The target is a SiaC family regulatory phosphoprotein domain-containing protein from unclassified Sulfurovum.

Target sequence: MTKLHIKATKSSPEILLDPTTHQHTLKGESYPENSLEFYREFFDWIDAYIDTLEDTQEVIFNIELIYFNSSSSKVLMDLFDIFDDACEEGKSIAVNWIYNEDNDAILEYGEEFAEDYENLKFNFVVI

Starting binder sequence: QLLDEEMQRFIKTKVDKAKSIARSGLKLSPSDRELYQRILFFKGLGYRLSQAESEEERQEISEQNKPDYEADRAFLLAVIAEAEALQ

Co-folded model of the target and the binder:
């Protein structure tokens, strides 16, 4: 597999997926006009990546979003469903939820997500 | 002014309840979860607008998120109205 790099825009995050380091990043903000269209390539890559991932490989997914809308919240839920299922099957995936200390909403979203997923580990990283 | 003082206190109470439930390891009911998600969206958009560097940026973000904002506001007002009717 090759890296996937999508540059940030005003309304969509930078996406950096690295199958060599197994450290991945969503950074910026997310309120694209068509979330399904924007995230299609991202999910195609994620699905292929999980299929090839060895159970012993540690994977870190860094999520550093200052804001996301309702459709992007559903995108994150879909992503975390995939990760949680993979972890239940033995994969080693963790999410670093990165938040600014004065952004209560992002912290609270992360806490909500962490309660929803039994197998997926969330690490909270303040900046 | 989007929310008056009474509405703000109602929202804070619901947020504090949701946080307490989450920290105890219990799951929110479906209705409480929906309410909390609507409140979080409103708080998140408010924070993002406060970070805008210009009125043009603020207007652009507001316009792009207007359908979500109007839906959340309508939901919160309906919940408050139902709570007041039960008193």
């Amino acid at each position: 597999m090759t890296k996937l790099h999508i540059k940030a825009t005003k309304s969509s995050p930078e996406i950096l997926l690295d199958p060599t380091t197994h450290q991945h990043t969503l950074k910026g903000e997310s309120y694209p006009e068509n979330s399904l269209e924007f995230y299609r390539e991202f999910f195609d890559w994620i699905d292929a990546y999980i299929d090839t991932l060895e159970d012993t490989q540690e994977v870190i997914f860094n999520i550093e979003l200052i804001y996301f809308n309702s459709s992007s919240s559903k995108v994150l839920m879909d992503l975390f469903d995939i990760f949680d299922d993979a972890c239940e099957e033995g994969k080693s995936i963790a999410v670093n939820w990165i938040y600014n200390e004065d952004n209560d909403a992002i912290l609270e979203y992360g806490e909500e997500f962490a309660e929803d997923y039994e197998n997926l580990k969330f690490n909270f990283v303040v900046i | 002014q989007l929310l008056d003082e009474e509405m703000q206190r109602f929202i804070k109470t619901k947020v504090d309840k949701a946080k307490s439930i989450a920290r105890s390891g219990l799951k929110l009911s479906p209705s409480d979860r929906e309410l909390y998600q609507r409140i979080l969206f409103f708080k998140g958009l408010g924070y993002r607008l406060s970070q805008a560097e210009s009125e043009e940026e603020r207007q652009e973000i507001s316009e792009q998120n207007k359908p979500d904002y109007e839906a959340d506001r309508a939901f919160l007002l309906a919940v408050i109205a139902e709570a007041e009717a039960l008193q």

Every structure and binding outcome here was computed, and none was measured.

## Mutant 1

The starting binder, the first template, received K43Y in helix 2 and E60L and Q64R in helix 3. K43 and E60 had formed salt bridges with the target's E108 and K10, while Q64 lay against target Y31.

Computed binding went down sharply, and no reliable complex emerged. Removing charges that complemented the target was a plausible cause.

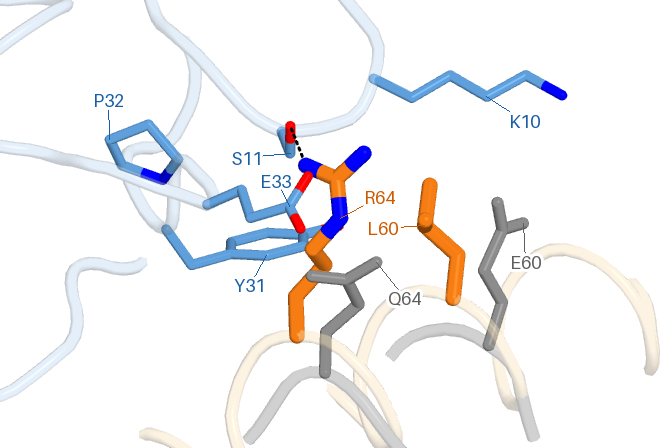
Binder mutations Q64R and E60L near target K10 and Y31, with old side chains gray, new ones orange and target residues blue. Here and below, any dashes link polar atoms that lie close in one sampled model; the text goes by what most predictions agree on, which may be fewer bonds.

## Mutant 2

Y47W and R48K altered neighbors in helix 2. Y47 had rested on target D102 and N103, and R48 had paired with target E29 while touching I66 and Y67.

These mutations sent computed binding far down, leaving the binder's position uncertain. Tryptophan may have been too bulky, or lysine a poor substitute for arginine's broad, flat charged group.

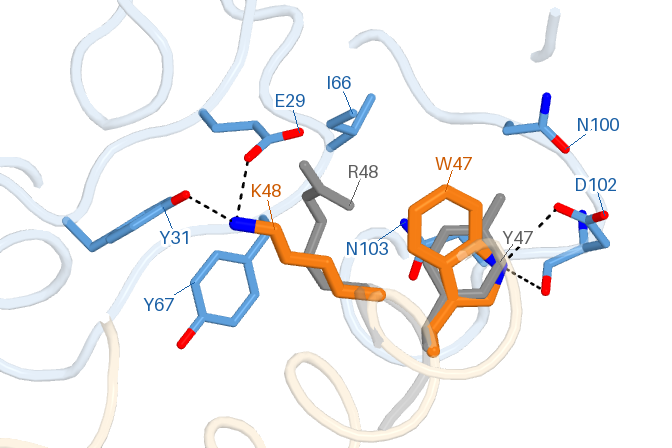
R48K and Y47W beside target E29, Y67, D102 and N103.

## Mutant 3

R33K and Q37F also lay in helix 2. R33 had formed salt bridges with target E112 and D116, whereas Q37 only grazed target Y109 and E112.

Computed binding went up, and this mutant became the template. K33 kept the salt bridges and added a hydrogen bond to the target's E112 backbone. F37 nestled against target M77, Y109, E112 and F113, with a backbone hydrogen bond to Y109. Covering this largely hydrophobic patch probably helped, although neither mutation was tested alone.

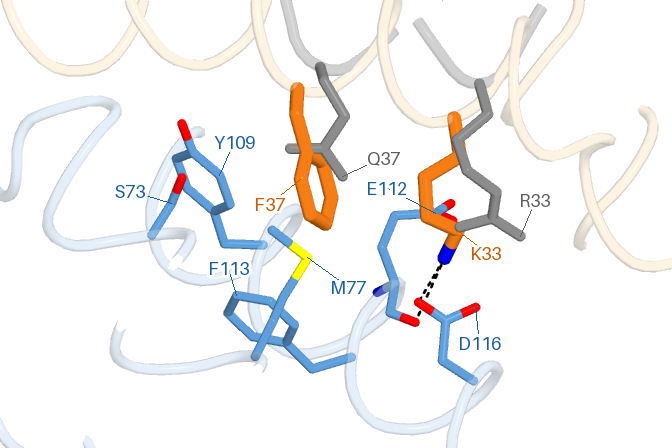
Q37F and R33K with target M77, Y109, E112, F113 and D116.

## Mutant 4

Q51K in helix 2 was paired with A83G in helix 3. Neither original residue had lasting contact with the target.

Computed binding held about level, so the template stayed. K51 formed a salt bridge with target D102, to which binder Y47 gained a hydrogen bond, but binder R48 left target I66. An exposed salt bridge may be worth little, or glycine's tendency to weaken helices may have offset it.

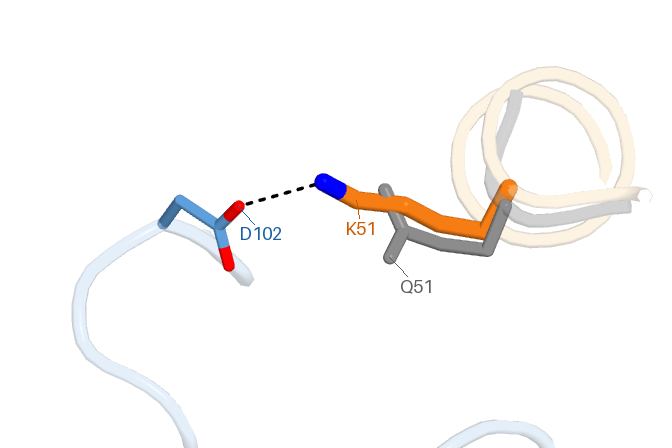
Q51K beside target D102.

## Mutant 5

K43N came with I61L in helix 3. K43 had paired with target E108, and I61 merely brushed target Y31.

The result was a steep drop in computed binding, with no dependable docking. Since I61L was a conservative change at the margin, suspicion fell on the short, neutral asparagine, which could not preserve the salt bridge.

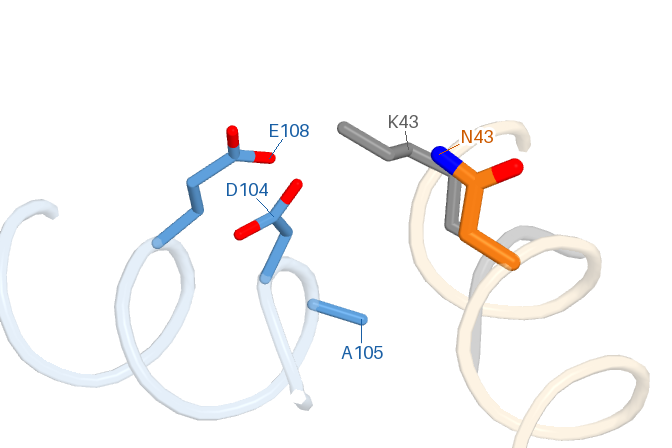
K43N near target A105 and E108.

## Mutant 6

Helix 3 received E60W, N65L and D72E. On the target, E60 had paired with K10, N65 had touched Y31 and hydrogen-bonded to Y67, and D72 had hydrogen-bonded to S70.

Computed binding scarcely moved, and none was kept. W60 lay against target K10 and Y31, L65 still touched both tyrosines, and E72 retained the bond to S70. New packing may have compensated for the lost polar interactions.

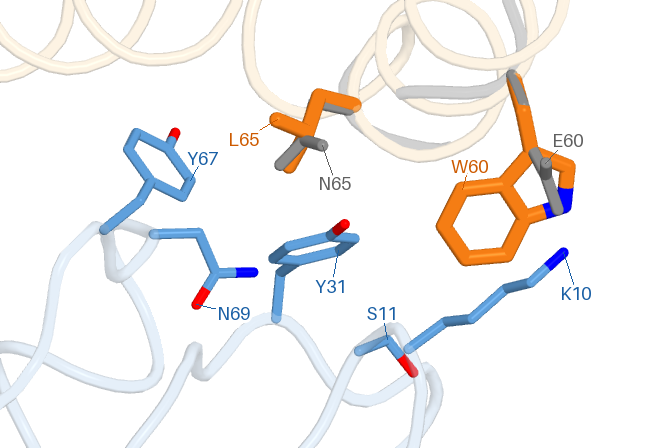
N65L and E60W with target K10, Y31 and Y67.

## Mutant 7

F41E in helix 2 accompanied D72E. F41 had packed against target Y67 and N69, with a backbone hydrogen bond to Y109, while D72 bonded to target S70.

Computed binding went far down, and the model could not place the binder confidently. D72E had been tolerated in mutant 6, which pointed to F41E. A carboxylate was probably costly to bury where an aromatic ring had been.

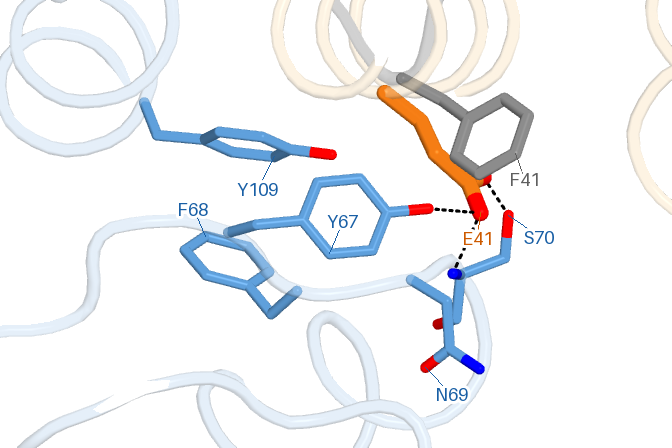
F41E amid target Y67, N69 and Y109.

## Mutant 8

This mutant combined E6K in helix 1, L26V in a loop and N65H. E6 had no regular partner, L26 skimmed target E115, and N65 met target Y31 and Y67.

Down went computed binding, by a wide margin, with no trustworthy complex. A rigid ring at 65 may have fitted poorly where leucine had been accepted, though the other mutations could have contributed.

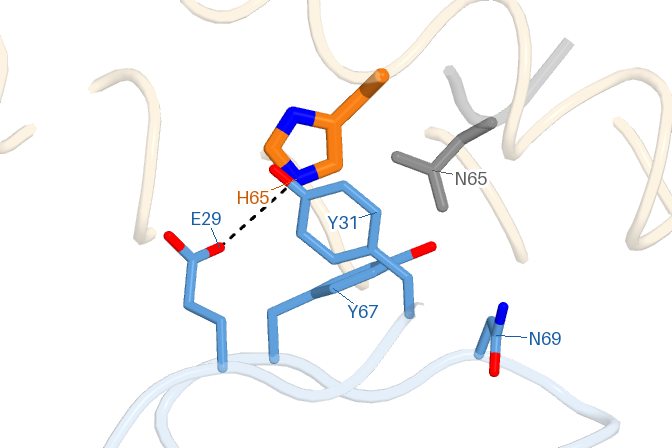
N65H near target Y31 and Y67.

## Mutant 9

K19L and A22V changed helix 1. In the template, K19 and A22 only just reached target E108 and E115, respectively.

Computed binding rose, and both mutations entered the template. Neither new residue held a contact with the target. Binder Y47 gained a hydrogen bond to target D102 and binder R48 left I66, but the same shifts had brought no gain in mutant 4. The contacts did not explain this result.

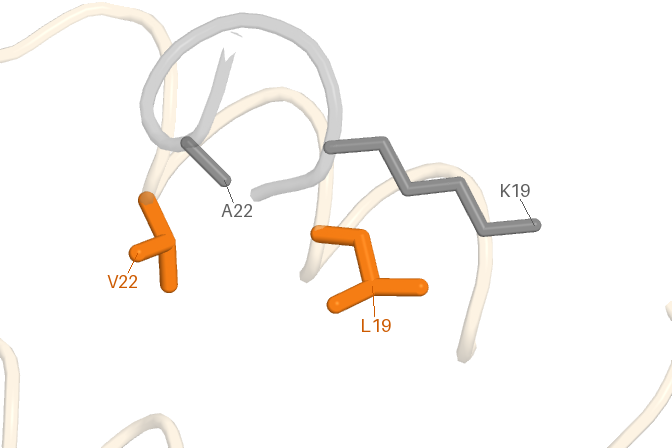
K19L and A22V in superimposed binders, with no target residue near enough to draw.

## Mutant 10

Y36M in helix 2 was joined by D72Q. Y36 had hydrogen-bonded to target E108 and leaned on E112, while D72 bonded to target S70.

With these, computed binding went up, giving a new template. M36 kept only the packing on E112, and Q72 preserved the bond to S70. Binder K33 gained a salt bridge with target E115, and binder D68 in helix 3 formed hydrogen bonds to the side chain and backbone of target S70. The benefit may therefore have come through neighboring residues.

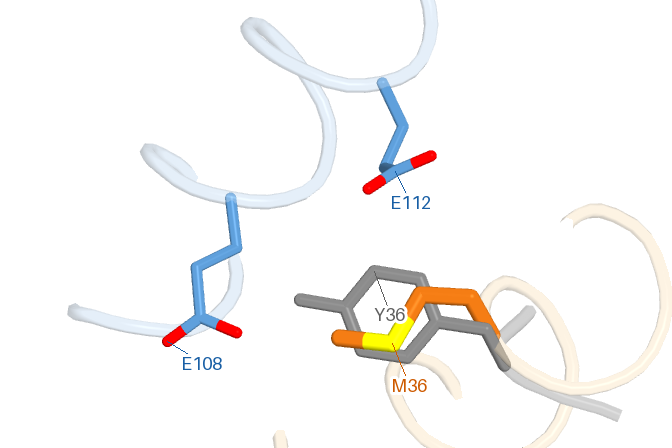
Y36M beside target E108 and E112.

## Mutant 11

The mutations were K33G, Y47R and N65F. On the target, K33 had engaged E112, E115 and D116, Y47 had covered D102 and N103, and N65 had met Y31 and Y67.

Computed binding fell heavily, and no convincing complex remained. Glycine necessarily gave up the lysine's salt bridges, but with several interface positions altered, the cause could not be isolated.

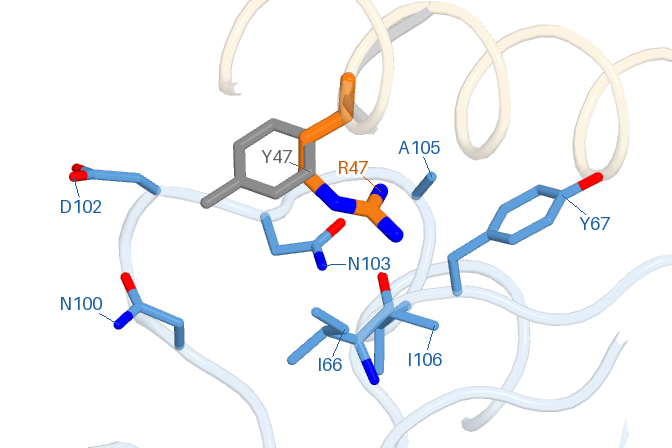
Y47R superimposed on the template complex near target D102 and N103.

## Mutant 12

L19M in helix 1 came with D32P and Q51K in helix 2. None of the replaced residues had a persistent target contact.

Computed binding went up, and all were carried forward. Of the new residues, only K51 engaged the target, pairing with D102. That bridge had brought no net gain in mutant 4, so M19, P32 or the absence of A83G may have mattered. Proline can stabilize the beginning of a helix, a possible role for P32.

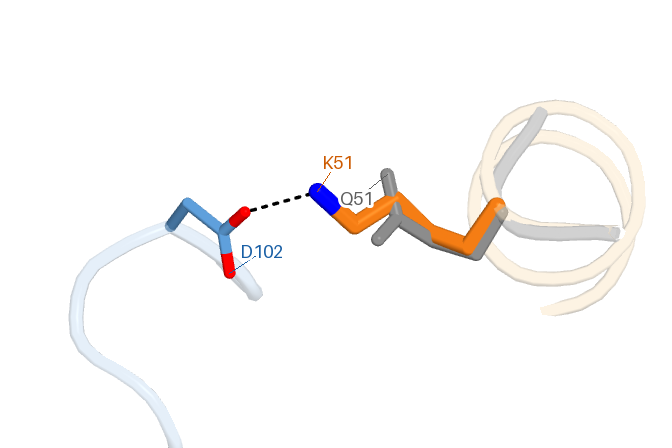
Q51K with target D102.

## Mutant 13

D16P in helix 1 was combined with Q64A and P67A in helix 3. Of the original residues, only Q64 consistently touched the target, at Y31.

Computed binding was essentially unchanged, and the template stood. A64 still reached target Y31, while P16 and A67 stayed off the interface, suggesting that glutamine's amide at 64 was dispensable.

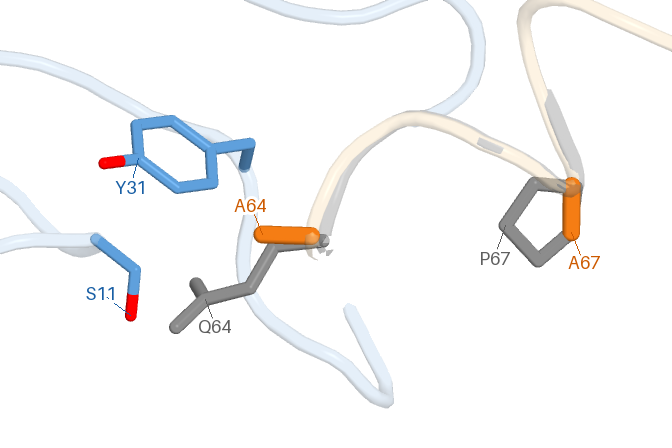
Q64A and P67A, shown with target S11 and Y31.

## Mutant 14

F37Y was paired with D68N. F37 had occupied the target patch around M77, Y109 and F113, and D68 had hydrogen-bonded to target S70.

Computed binding went down steeply. Yet Y37 kept its packing and added hydrogen bonds to target D116 and Y109, and N68 still bonded to S70, although binder F41 lost its backbone bond to Y109. Burying a hydroxyl or removing the charge at 68 may have cost more than the new bonds returned.

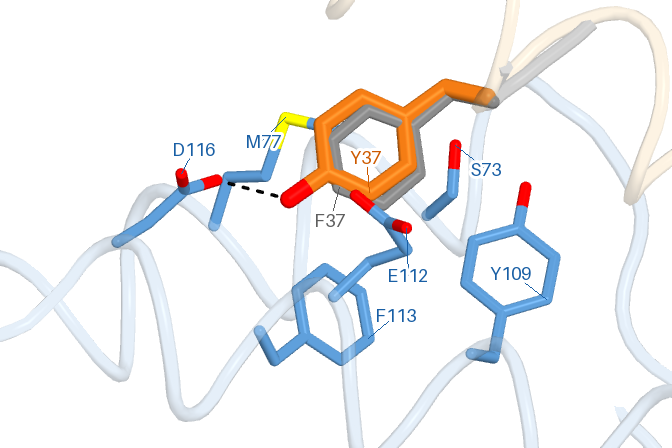
F37Y among target M77, Y109, F113 and D116.

## Mutant 15

F41Y and D68H came next. F41 had touched target N69 and made a backbone hydrogen bond to Y109, while D68 held target S70.

Here computed binding declined, leaving the template in place. Y41 kept those contacts and also reached target Y67. H68 lay against target N69 and S71 without bonding to S70, and that loss was the likelier cause.

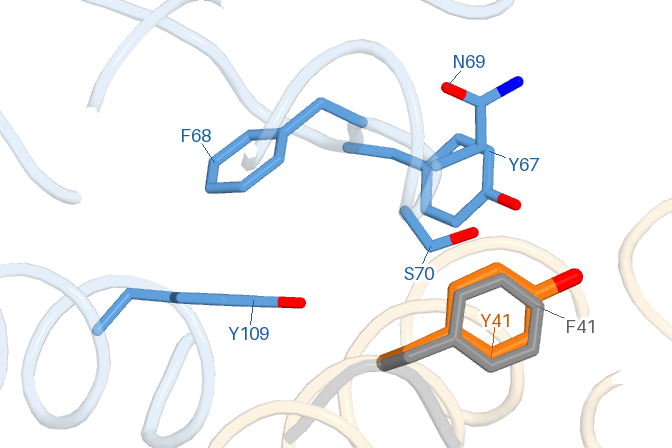
F41Y with target Y67, N69 and Y109.

## Mutant 16

N65F and D68H replaced helix 3 residues that had hydrogen-bonded to target Y67 and S70, respectively.

A large fall in computed binding followed. F65 packed against target Y31 and Y67, but H68 lost steady contact, and binder F41 and L45 slipped off target N69 and Y67. Because D68H had cost less in mutant 15, the bulky ring at 65 may have added harm by displacing the binder.

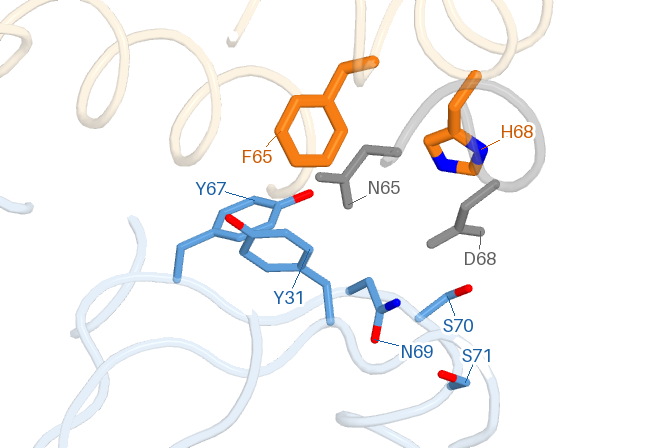
N65F and D68H near target Y31, Y67 and S70.

## Mutant 17

M36Q and G44R both changed helix 2. M36 had rested on target E112, and G44 lightly touched target Y67 and A105.

Computed binding went down markedly. Q36 added a hydrogen bond to E112, and R44 pushed among target Y67, F68, I106 and Y109, bonding to the F68 backbone. Meanwhile binder F37 lost target F113, and binder F41 lost its bond to Y109. A long, charged residue in this hydrophobic recess probably disturbed the surrounding fit.

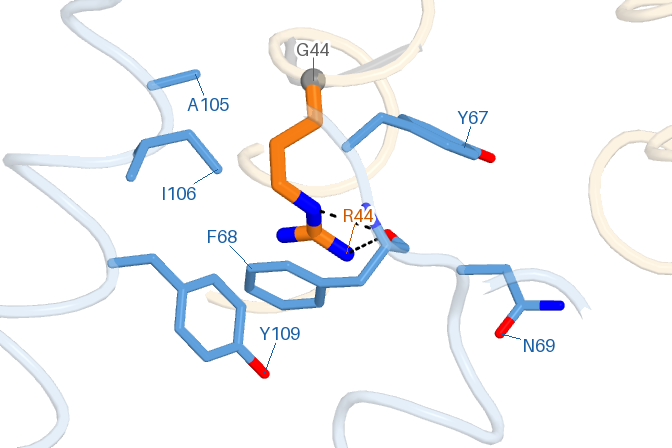
G44R among target Y67, F68, I106 and Y109.

## Mutant 18

K43E accompanied N65F. K43 had paired with target E108, and N65 had sat against target Y31 and Y67.

Computed binding plunged, with no settled docking position. Glutamate at 43 would be expected to repel E108, but N65F had already featured in large losses, so either could have been responsible.

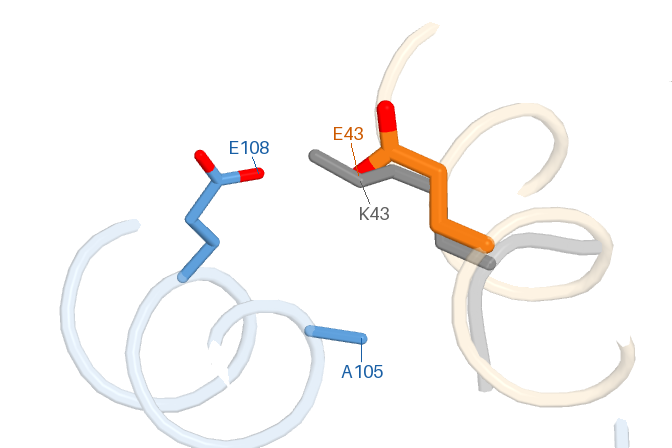
K43E beside target A105 and E108.

## Mutant 19

K33E, Q64N and D68P were introduced together. On the target, K33 had bridged E112, E115 and D116, Q64 had touched Y31, and D68 had bonded to S70.

This combination drove computed binding far down and yielded no reliable complex. E33 would bring negative charge to an acidic cluster, while P68 would forfeit the side-chain hydrogen bonds and might distort helix 3.

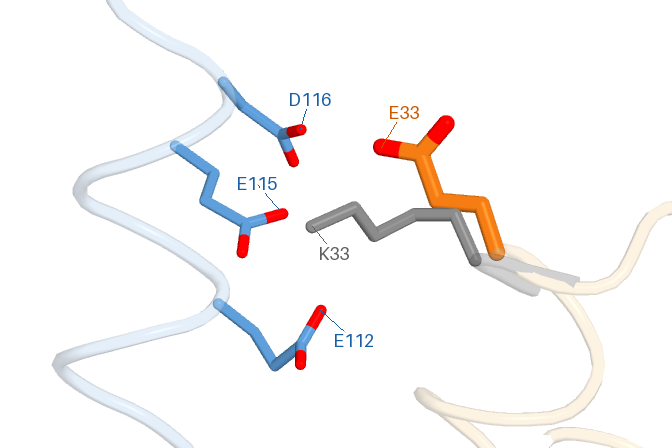
K33E superimposed on the template complex near target E112, E115 and D116.

## What the predictions favored

Mutant 12 was the best design overall, with a confidently modelled interface and computed binding far above that of the starting binder. It carried K19M, A22V, D32P, R33K, Y36M, Q37F, Q51K and D72Q.

Final binder sequence: QLLDEEMQRFIKTKVDKAMSIVRSGLKLSPSPKELMFRILFFKGLGYRLSKAESEEERQEISEQNKPDYEAQRAFLLAVIAEAEALQ

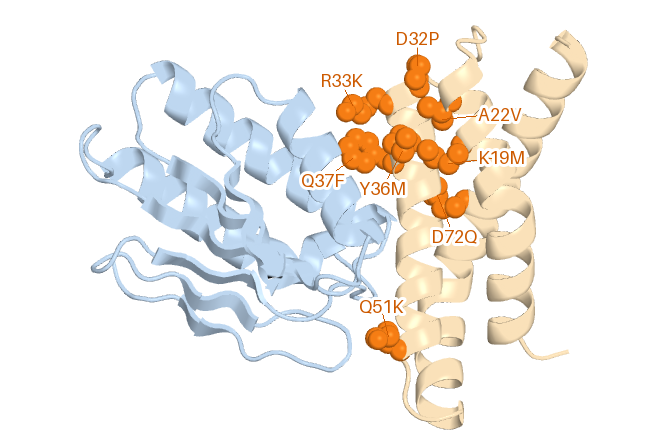
The final complex, with the target pale blue, the binder pale orange and side chains that differ from the start as orange spheres.

Since mutations always came in groups, preferences at single positions remained inferences. Binder helix 2 carried most of the interface. The predictions favored a hydrophobic core, with F37 on the target's M77, Y109 and F113, flanked by binder M36, L40, F41 and L45, and with glycine retained at 44. Around it they favored positive residues facing target acids: K33 at E112, E115 and D116, K43 at E108, R48 at E29 and perhaps K51 at D102, beside binder Y47.

In helix 3, they favored D68 and Q72 hydrogen-bonding to target S70, and a modest side chain at 65, asparagine or leucine, against target Y31 and Y67. Binder positions 60 and 64 tolerated some change.

The predictions argued against losing the positive charge at binder positions 33 or 43, introducing charge at 41 or 44, placing rings at 65, replacing Y47 or D68, and possibly adding a hydroxyl at 37. Extra contacts alone did not ensure better computed binding, particularly when neighboring residues lost theirs.